# Mutants of a minibinder against dynactin subunit 1

Target, dynactin subunit 1: MSLQLGSRVEVTGKNVLGTVAYLGNTSFAVGKWVGIILDEPKGKNNGLVNGKQYFECDENCGLFVKQNQLTLIDESGNRIDLSSLETSTPASKLVTPKAGSRLSR

Starting binder: MSKEIKKEIRKFLKYLDKIFDISNDIIQILYNEYKSSSGSSKKELKKLLKKFVKISDDLQDSIFFLYYKVNQ

Backbone model:
């Protein structure tokens, strides 16, 4: 299971659910960010930040977070924290690598 | 803003990014322990969790603000 656009997530410790709408670098901070459209207006933006449109939602429903701030909610409703996902590679393990292991990337 | 001030703020931002990452890792650990706890331990974990959530939120606000200022 991995984070992708459309993933349902909870912002850990904030008791708010949302949907991933952006994954990538941004112009307003270093590193990879996740843009979330929250189910409640508990965020900080509407998807437009410093003049650049990353996604679109109602005011205060948008929030940018790092991956380790999220708990993934899978199709069964189970919560999986994303701080550990590097070891639990996607899904089913259609590609389950124990290889260890490791996959090549 | 002077080049020297921007240089020092960029150095500071590198540390803020690291502390922010650590604070978020701590939140995940606390949340997992909170879920499996009971009694007075659960109350103390909840209080600590709330504090780190606020710390993380304030760190993010500061990072976004300072990054904006040094890149104007």
């Amino acid at each position: 299971m991995s984070l992708q656009l459309g993933s349902r997530v909870e912002v850990t410790g904030k008791n708010v659910l949302g949907t991933v709408a952006y994954l990538g670098n941004t112009s307003f901070a270093v590193g990879k960010w996740v843009g979330i459209i929250l189910d409640e207006p508990k965020g900080k933006n509407n998807g437009l930040v410093n003049g650049k449109q990353y996604f679109e939602c109602d005011e205060n429903c948008g929030l940018f977070v790092k991956q380790n701030q999220l708990t993934l909610i899978d199709e069964s409703g189970n919560r999986i924290d994303l701080s550990s996902l590097e070891t639990s590679t996607p899904a089913s393990k259609l590609v389950t690598p124990k290889a260890g292991s490791r996959l090549s990337r | 803003m002077s080049k020297e001030i921007k240089k020092e703020i960029r150095k500071f931002l590198k540390y803020l990014d690291k502390i922010f990452d650590i604070s978020n890792d701590i939140i995940q650990i606390l949340y997992n322990e909170y879920k499996s706890s009971s009694g007075s331990s659960k109350k103390e974990l909840k209080k600590l969790l709330k504090k780190f959530v606020k710390i993380s939120d304030d760190l993010q606000d500061s990072i976004f603000f300072l990054y904006y200022k040094v890149n104007q």

All structures and effects on binding described here are computed predictions, not measurements.

## D25N/I27N/Q28S

Each mutant is compared with its parent, the best design so far, initially the starting binder. In binder helix 1, Asp25 hydrogen-bonds to target Asn68 and Ile27 packs against target Thr12. Binder Gln28 hydrogen-bonds to the target's Thr12 and the backbone of its Asn68 and Leu70.

The mutant ranks lower and is discarded. Asn25 keeps its bond, but Asn27 only grazes target Thr12, and Ser28 bonds only to target Ser83. Serine is probably too short to span glutamine's partners.

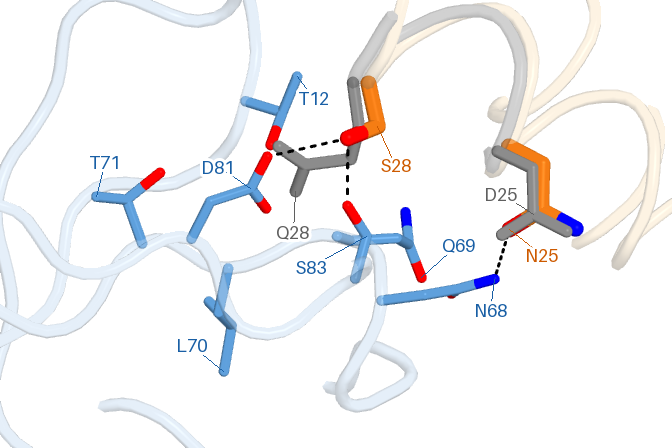
Q28S and D25N near target Thr12, Asn68, Leu70 and Ser83, with old side chains gray, new ones orange and target residues blue. The close-ups each come from a single predicted structure, whose polar contacts are dashed; the discussion ignores those that don't recur across predictions.

## D17E/V53A

Binder Asp17, in helix 1, brushes target Val30, while Val53, in helix 2, rests on target Gly13 and Lys14.

This pair is expected to hurt, so the parent stays. Glu17 remains peripheral and Ala53 makes no lasting contact, suggesting that a methyl group cannot reach the loop that valine covers.

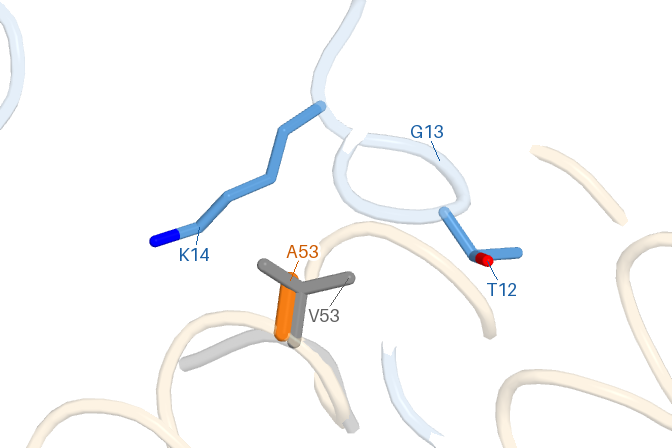
V53A beside target Thr12, Gly13 and Lys14.

## F20Y/Q60W/Y68I

Binder Phe20, in helix 1, lies against target Trp33, Lys66 and Gln69. In helix 2, Gln60 touches target Trp33 and hydrogen-bonds to the backbone of target Phe64, and Tyr68 meets target Asn50.

Weaker binding is predicted, and the mutant is dropped. Tyr20 bonds to target Gln69, Trp60 adds target Lys44, and Ile68 adds target Phe28. However, binder Asp57 loses its salt bridge to target Lys44, and binder Phe64 leaves target Ala29 and Trp33. The bulky tryptophan may displace its neighbours.

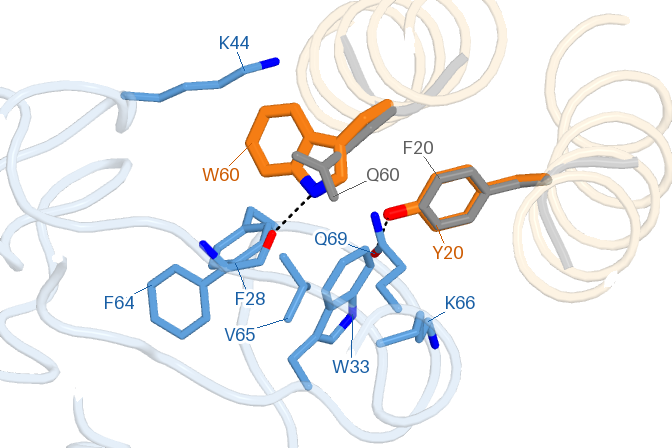
Q60W and F20Y around target Trp33, Lys44, Phe64 and Gln69.

## F20W/D25F/Q60M

Binder Phe20 and Gln60 both contact target Trp33, and binder Asp25 bonds to target Asn68.

The mutant ranks far lower, with no reliable binding mode, and is set aside. Phe25 and Met60 cannot reproduce the original side-chain hydrogen bonds, and Trp20 may be too large, but these effects cannot be separated.

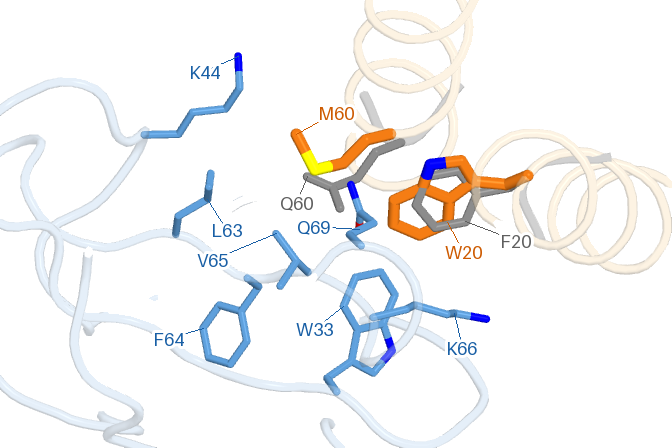
Q60M and F20W near target Trp33, Phe64, Lys66 and Gln69.

## F20Q/I63F/Y68I

Binder Phe20 covers target Trp33, Lys66 and Gln69. In helix 2, Ile63 grazes target Ala29 and Tyr68 touches target Asn50.

These mutations are predicted to destabilize the complex and are not kept. Phe63 packs against target Phe28 and Ala29, but Gln20 and Ile68 make only faint contacts. Binder Phe64 and Tyr67 lose target Ala29, and binder Gln60 loses target Trp33. New salt bridges to target Lys66 apparently fail to offset the disturbed packing.

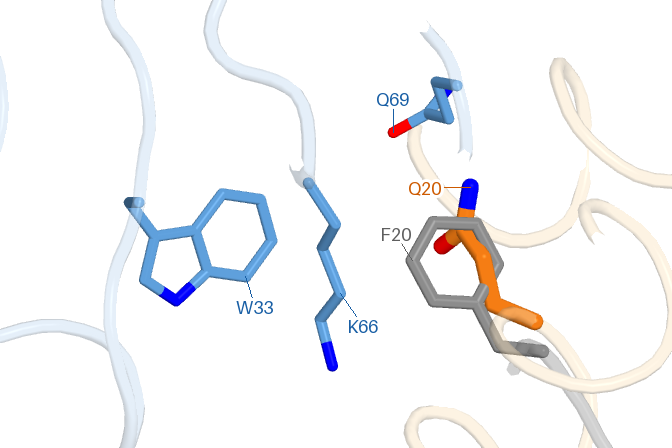
F20Q beside target Trp33, Lys66 and Gln69.

## D21E/D25N/F64Y

Binder Asp21 and Asp25 hydrogen-bond to target Asn68 from helix 1. Binder Phe64, in helix 2, sits on a hydrophobic patch formed by the target's Phe28, Ala29, Trp33 and Phe64.

Much weaker binding is predicted, leaving the parent in place. The mutant finds no dependable pose. A hydroxyl may be costly in the nonpolar patch, and the longer Glu21 may miss aspartate's bonding geometry.

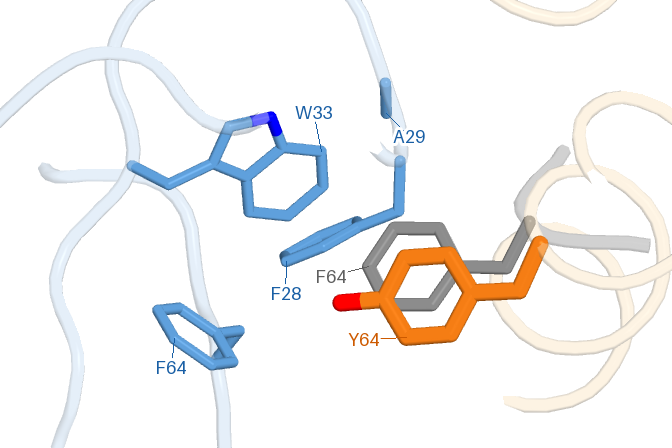
F64Y among target Phe28, Ala29, Trp33 and Phe64.

## D57L/F64T/Y68M

Along binder helix 2, Asp57 forms salt bridges with target Lys14 and Lys44, Phe64 fills the hydrophobic patch, and Tyr68 contacts target Asn50.

The combination is expected to hurt badly and is rejected. Its placement is too uncertain to assign contacts, although losing both a complementary charge and an aromatic ring is a plausible cause.

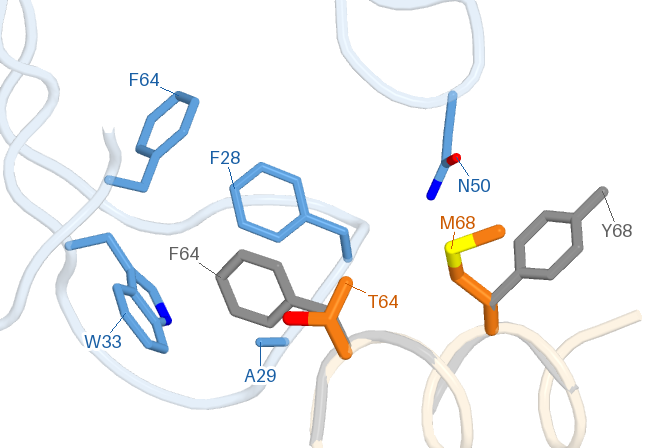
F64T and Y68M, overlaid on the parent's pose, near target Phe28, Trp33, Asn50 and Phe64.

## D17N/D57L/I63D

Binder Asp17 and Ile63 lightly touch target Val30 and Ala29, respectively, while binder Asp57 pairs with target Lys14 and Lys44.

This mutant ranks far below the parent, which is retained. No well-defined complex emerges. Leu57 again leaves the lysines without its acidic predecessor, and Asp63 may put charge too near the hydrophobic patch.

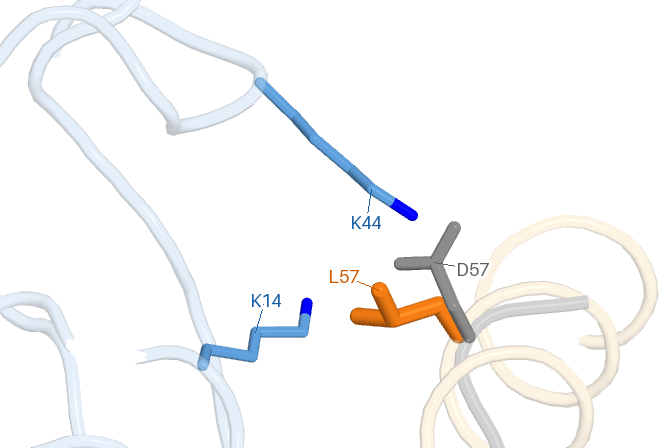
D57L, overlaid on the parent's pose, with target Lys14 and Lys44.

## F20W/V53F/I63K

Binder Phe20 contacts target Trp33, Lys66 and Gln69, Val53 lies on target Gly13 and Lys14, and Ile63 borders target Ala29.

Strong destabilization is predicted, and the mutant is discarded. It cannot be placed with confidence. Trp20 and Phe53 may overfill their sites, while Lys63 brings charge toward a nonpolar surface.

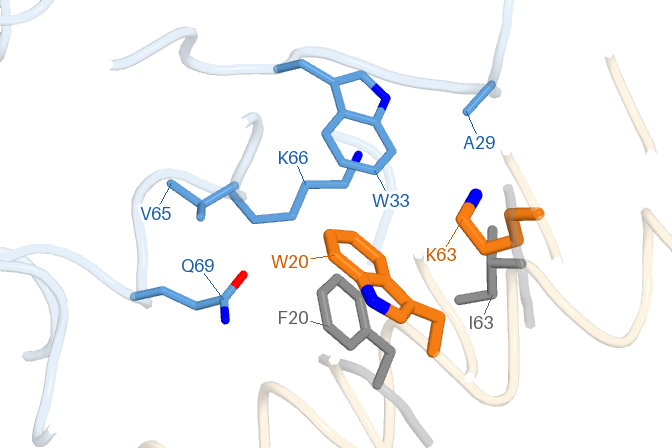
F20W and I63K near target Ala29, Trp33, Lys66 and Gln69.

## D25N/K35R/Y68P

Binder Asp25 bonds to target Asn68, Lys35 in helix 1 has no stable partner, and Tyr68 touches target Asn50.

The mutant is predicted to bind more tightly and becomes the parent. Asn25 preserves the bond, Arg35 stays unengaged, and Pro68 contacts target Phe28 instead of Asn50. Binder Tyr31 also gains a hydrogen bond to target Glu10. Proline's compact ring may suit the patch's edge, where the nearby chain end limits its cost to the helix, but no mutant isolates it.

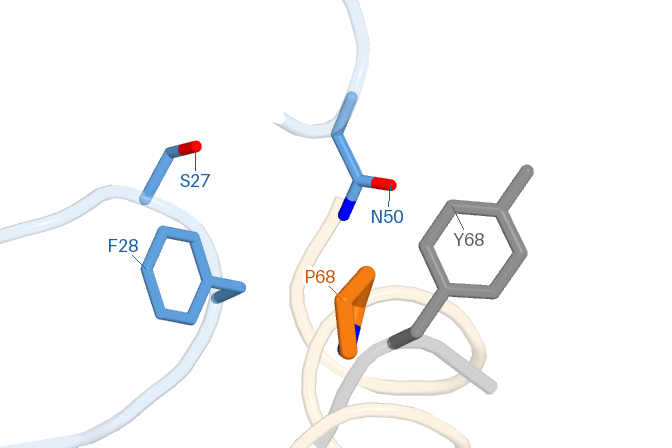
Y68P near target Ser27, Phe28 and Asn50.

## Q28K/S37A/Y67Q

Binder Gln28 bonds to target Thr12 and the target Asn68 backbone. Binder Ser37 is an unengaged loop residue, and Tyr67, in helix 2, lies along target Phe28, Ala29 and Val30.

The mutations are expected to hurt, and none is carried forward. Ala37 makes no lasting contact, and Gln67 retains target Phe28 and Ala29. Lys28 merely skims its site, and binder Tyr31 loses target Glu10. Lysine probably cannot replace an amide that both donates and accepts hydrogen bonds.

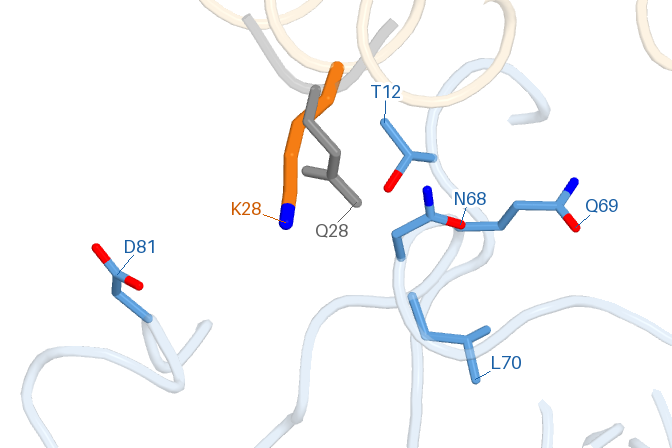
Q28K beside target Thr12, Asn68 and Leu70.

## I27R/Q28N/D57M

Binder Ile27 packs on target Thr12, Gln28 links target Thr12 and Asn68, and Asp57 pairs with target Lys14 and Lys44.

The mutant ranks lower and is dropped. Arg27 bonds to the target Thr12 backbone, Asn28 to the target Asn68 backbone, and both to target Gln69. Yet Met57 has no steady partner, and binder Asp21 and Asn25 lose hydrogen bonds to target Asn68. The new bonds seem a poor exchange for the original network.

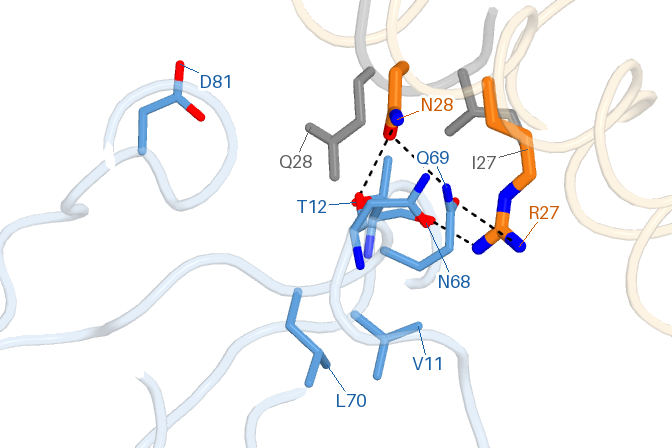
Q28N and I27R near target Thr12, Asn68 and Gln69.

## F20I/F64Y

Binder Phe20 and Phe64 both contact target Trp33, the latter from within the hydrophobic patch.

The pair is predicted to destabilize the complex greatly, so the parent stands. Ile20 disengages. Tyr64 bonds to the backbone of target Phe64 but packs only on target Phe28, while binder Gln60 loses its own bond to that backbone. The hydroxyl may compete with Gln60 and pull the ring out of position.

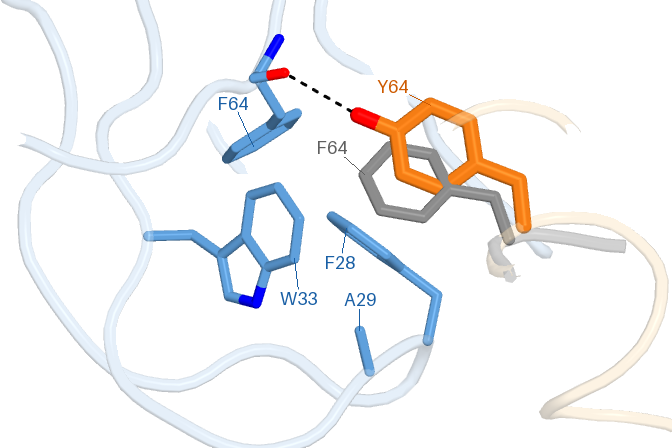
F64Y with target Phe28, Ala29, Trp33 and Phe64.

## D17L/F64G

Binder Asp17 grazes target Val30, and binder Phe64 occupies the hydrophobic patch.

Binding is predicted to be far weaker, and neither mutation is kept. Leu17 packs against target Val30, but Gly64 scarcely reaches target Phe28, and binder Asp57 loses target Lys44. Glycine likely leaves the patch uncovered and may loosen the helix.

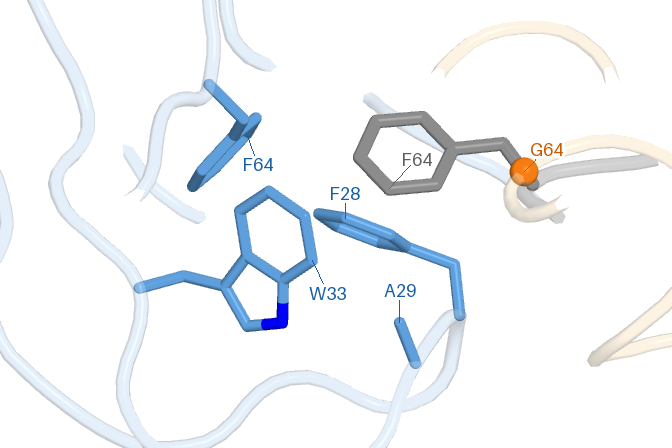
F64G facing target Phe28, Ala29, Trp33 and Phe64.

## K14P/D17Y/Y67Q

In binder helix 1, Lys14 has no steady partner and Asp17 brushes target Val30. Binder Tyr67 spans target Phe28, Ala29 and Val30.

This set is expected to help and gives the new parent. Tyr17 packs on target Val30 and bonds to its backbone, Gln67 keeps target Phe28 and Ala29, and binder Asn71 bonds to the target Ser27 backbone. Tyrosine's reach and hydroxyl plausibly contribute, though they are not tested alone. Pro14 remains unengaged, so contacts do not reveal its role.

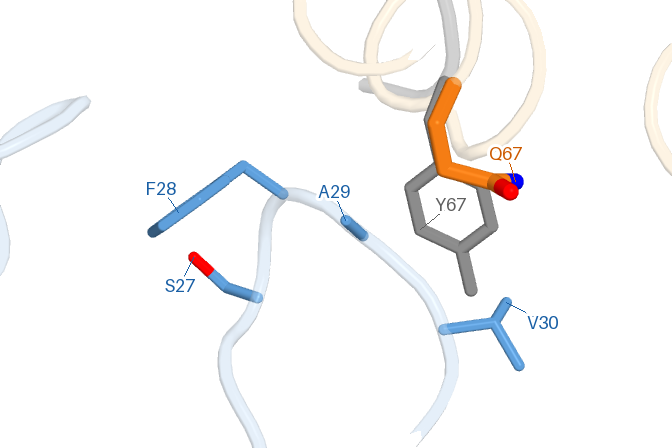
Y67Q along target Ser27, Phe28, Ala29 and Val30.

## N24Q/P68Y

Binder Asn24, in helix 1, packs against target Asn68 and Gln69, and binder Pro68 touches target Phe28.

The mutant ranks much lower, and the parent is retained. Gln24 bonds to target Gln69, but binder Asp21 loses its bonds to target Asn68 and binder Phe20 leaves target Gln69. Tyr68 returns to target Asn50. The longer amide may push helix 1 off this loop, and reversing the proline may add to the cost.

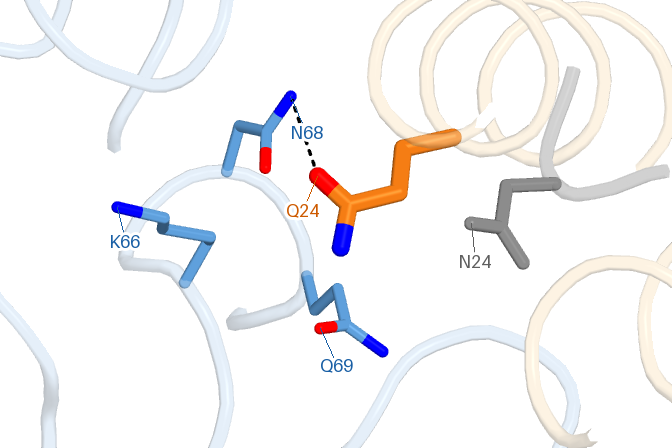
N24Q beside target Lys66, Asn68 and Gln69.

## F20L/I29T

Binder Phe20 packs against target Trp33, Lys66 and Gln69, whereas Ile29, also in helix 1, has no regular target contact.

The pair is predicted to stabilize the complex and is carried forward. Leu20 only lightly touches target Trp33 and Lys66, and Thr29 stays unengaged. The contacts do not explain the gain, particularly as isoleucine and glutamine at position 20 appear in lower-ranking mutants.

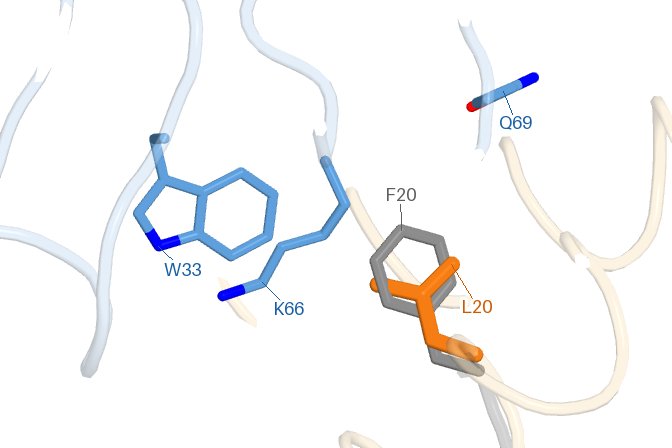
F20L near target Trp33, Lys66 and Gln69.

## Y31Q/Q60E

Binder Tyr31, in helix 1, bonds to target Glu10 and Arg79 and packs on target Thr12. Binder Gln60 touches target Trp33 and Val65 and bonds to the target Phe64 backbone.

The ranking is essentially unchanged, and the parent is kept. Gln31 retains only target Thr12, and Glu60 only target Trp33. The lost hydrogen bonds may contribute little, or be offset in ways the contacts do not show.

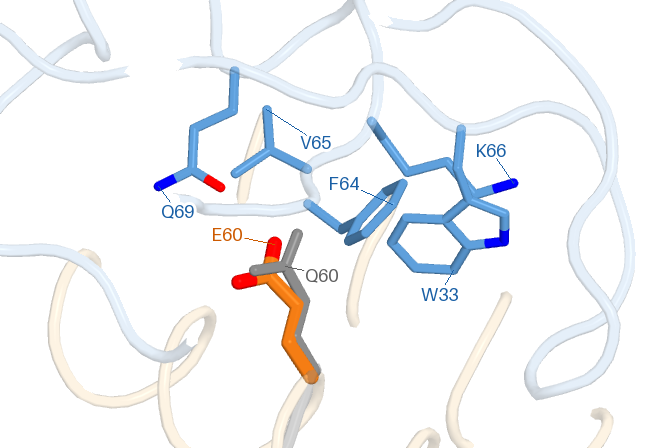
Q60E near target Trp33, Phe64 and Val65.

## N24S/I27K/D61P

Binder Asn24 bonds to target Asn68, Ile27 rests on target Thr12, and Asp61, in helix 2, forms a salt bridge with target Lys44.

The mutant is expected to hurt severely and is discarded. No credible pose results. Pro61 removes a charge and may kink the helix near binder Phe64, while Ser24 and Lys27 may weaken the hold of helix 1.

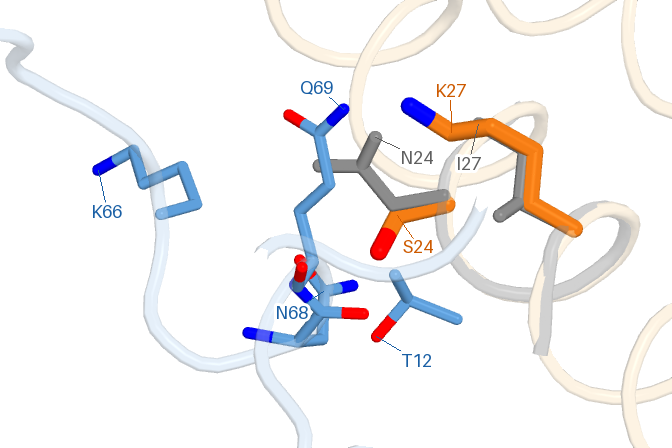
N24S and I27K, overlaid on the parent's pose, near target Thr12, Asn68 and Gln69.

## Final design and target preferences

The best design carries K14P/D17Y/F20L/D25N/I29T/K35R/Y67Q/Y68P. It ranks far above the starting binder, and its interface is predicted with confidence.

Final sequence: MSKEIKKEIRKFLPYLYKILDISNNIIQTLYNEYRSSSGSSKKELKKLLKKFVKISDDLQDSIFFLQPKVNQ

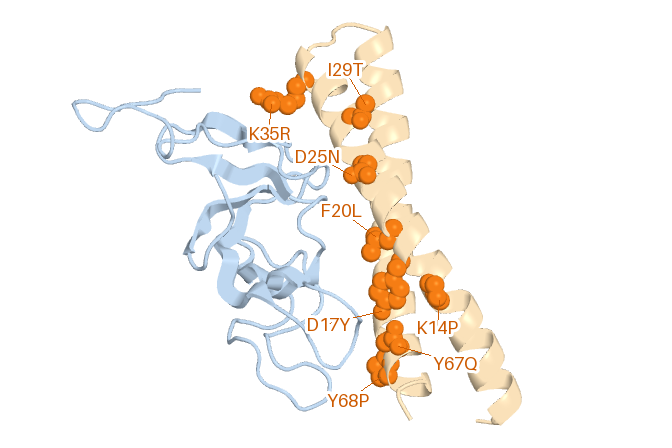
The final complex, with the target pale blue, the binder pale orange and side chains that differ from the start as orange spheres.

Because mutations come in groups, preferences at single positions are inferences. On binder helix 2, the predictions favor phenylalanine at 64 for the target's Phe28, Ala29, Trp33 and Phe64 patch; every mutant replacing it ranks far lower. They also favor aspartates at 57 and 61 for the target's lysines, valine at 53 against target Gly13 and Lys14, and proline at 68 beside target Phe28.

On helix 1, the predictions favor a polar network around target Asn68 and Thr12, built from binder Asp21, Asn24, Asn25 and Gln28, with nonpolar Ile27 alongside. Side-chain length appears to matter at 24 and 28. Tyrosine at 17 and leucine at 20 belong to favored combinations, while binder positions 31, 60 and 67 tolerate some polar substitutions.

The predictions disfavor mutants with tryptophan at binder position 20 or 60, a hydrophobic residue at 57, charge at 63 or proline at 61. New contacts generally do not compensate for disturbing the aromatic patch, the salt bridges or the bonds to target Asn68.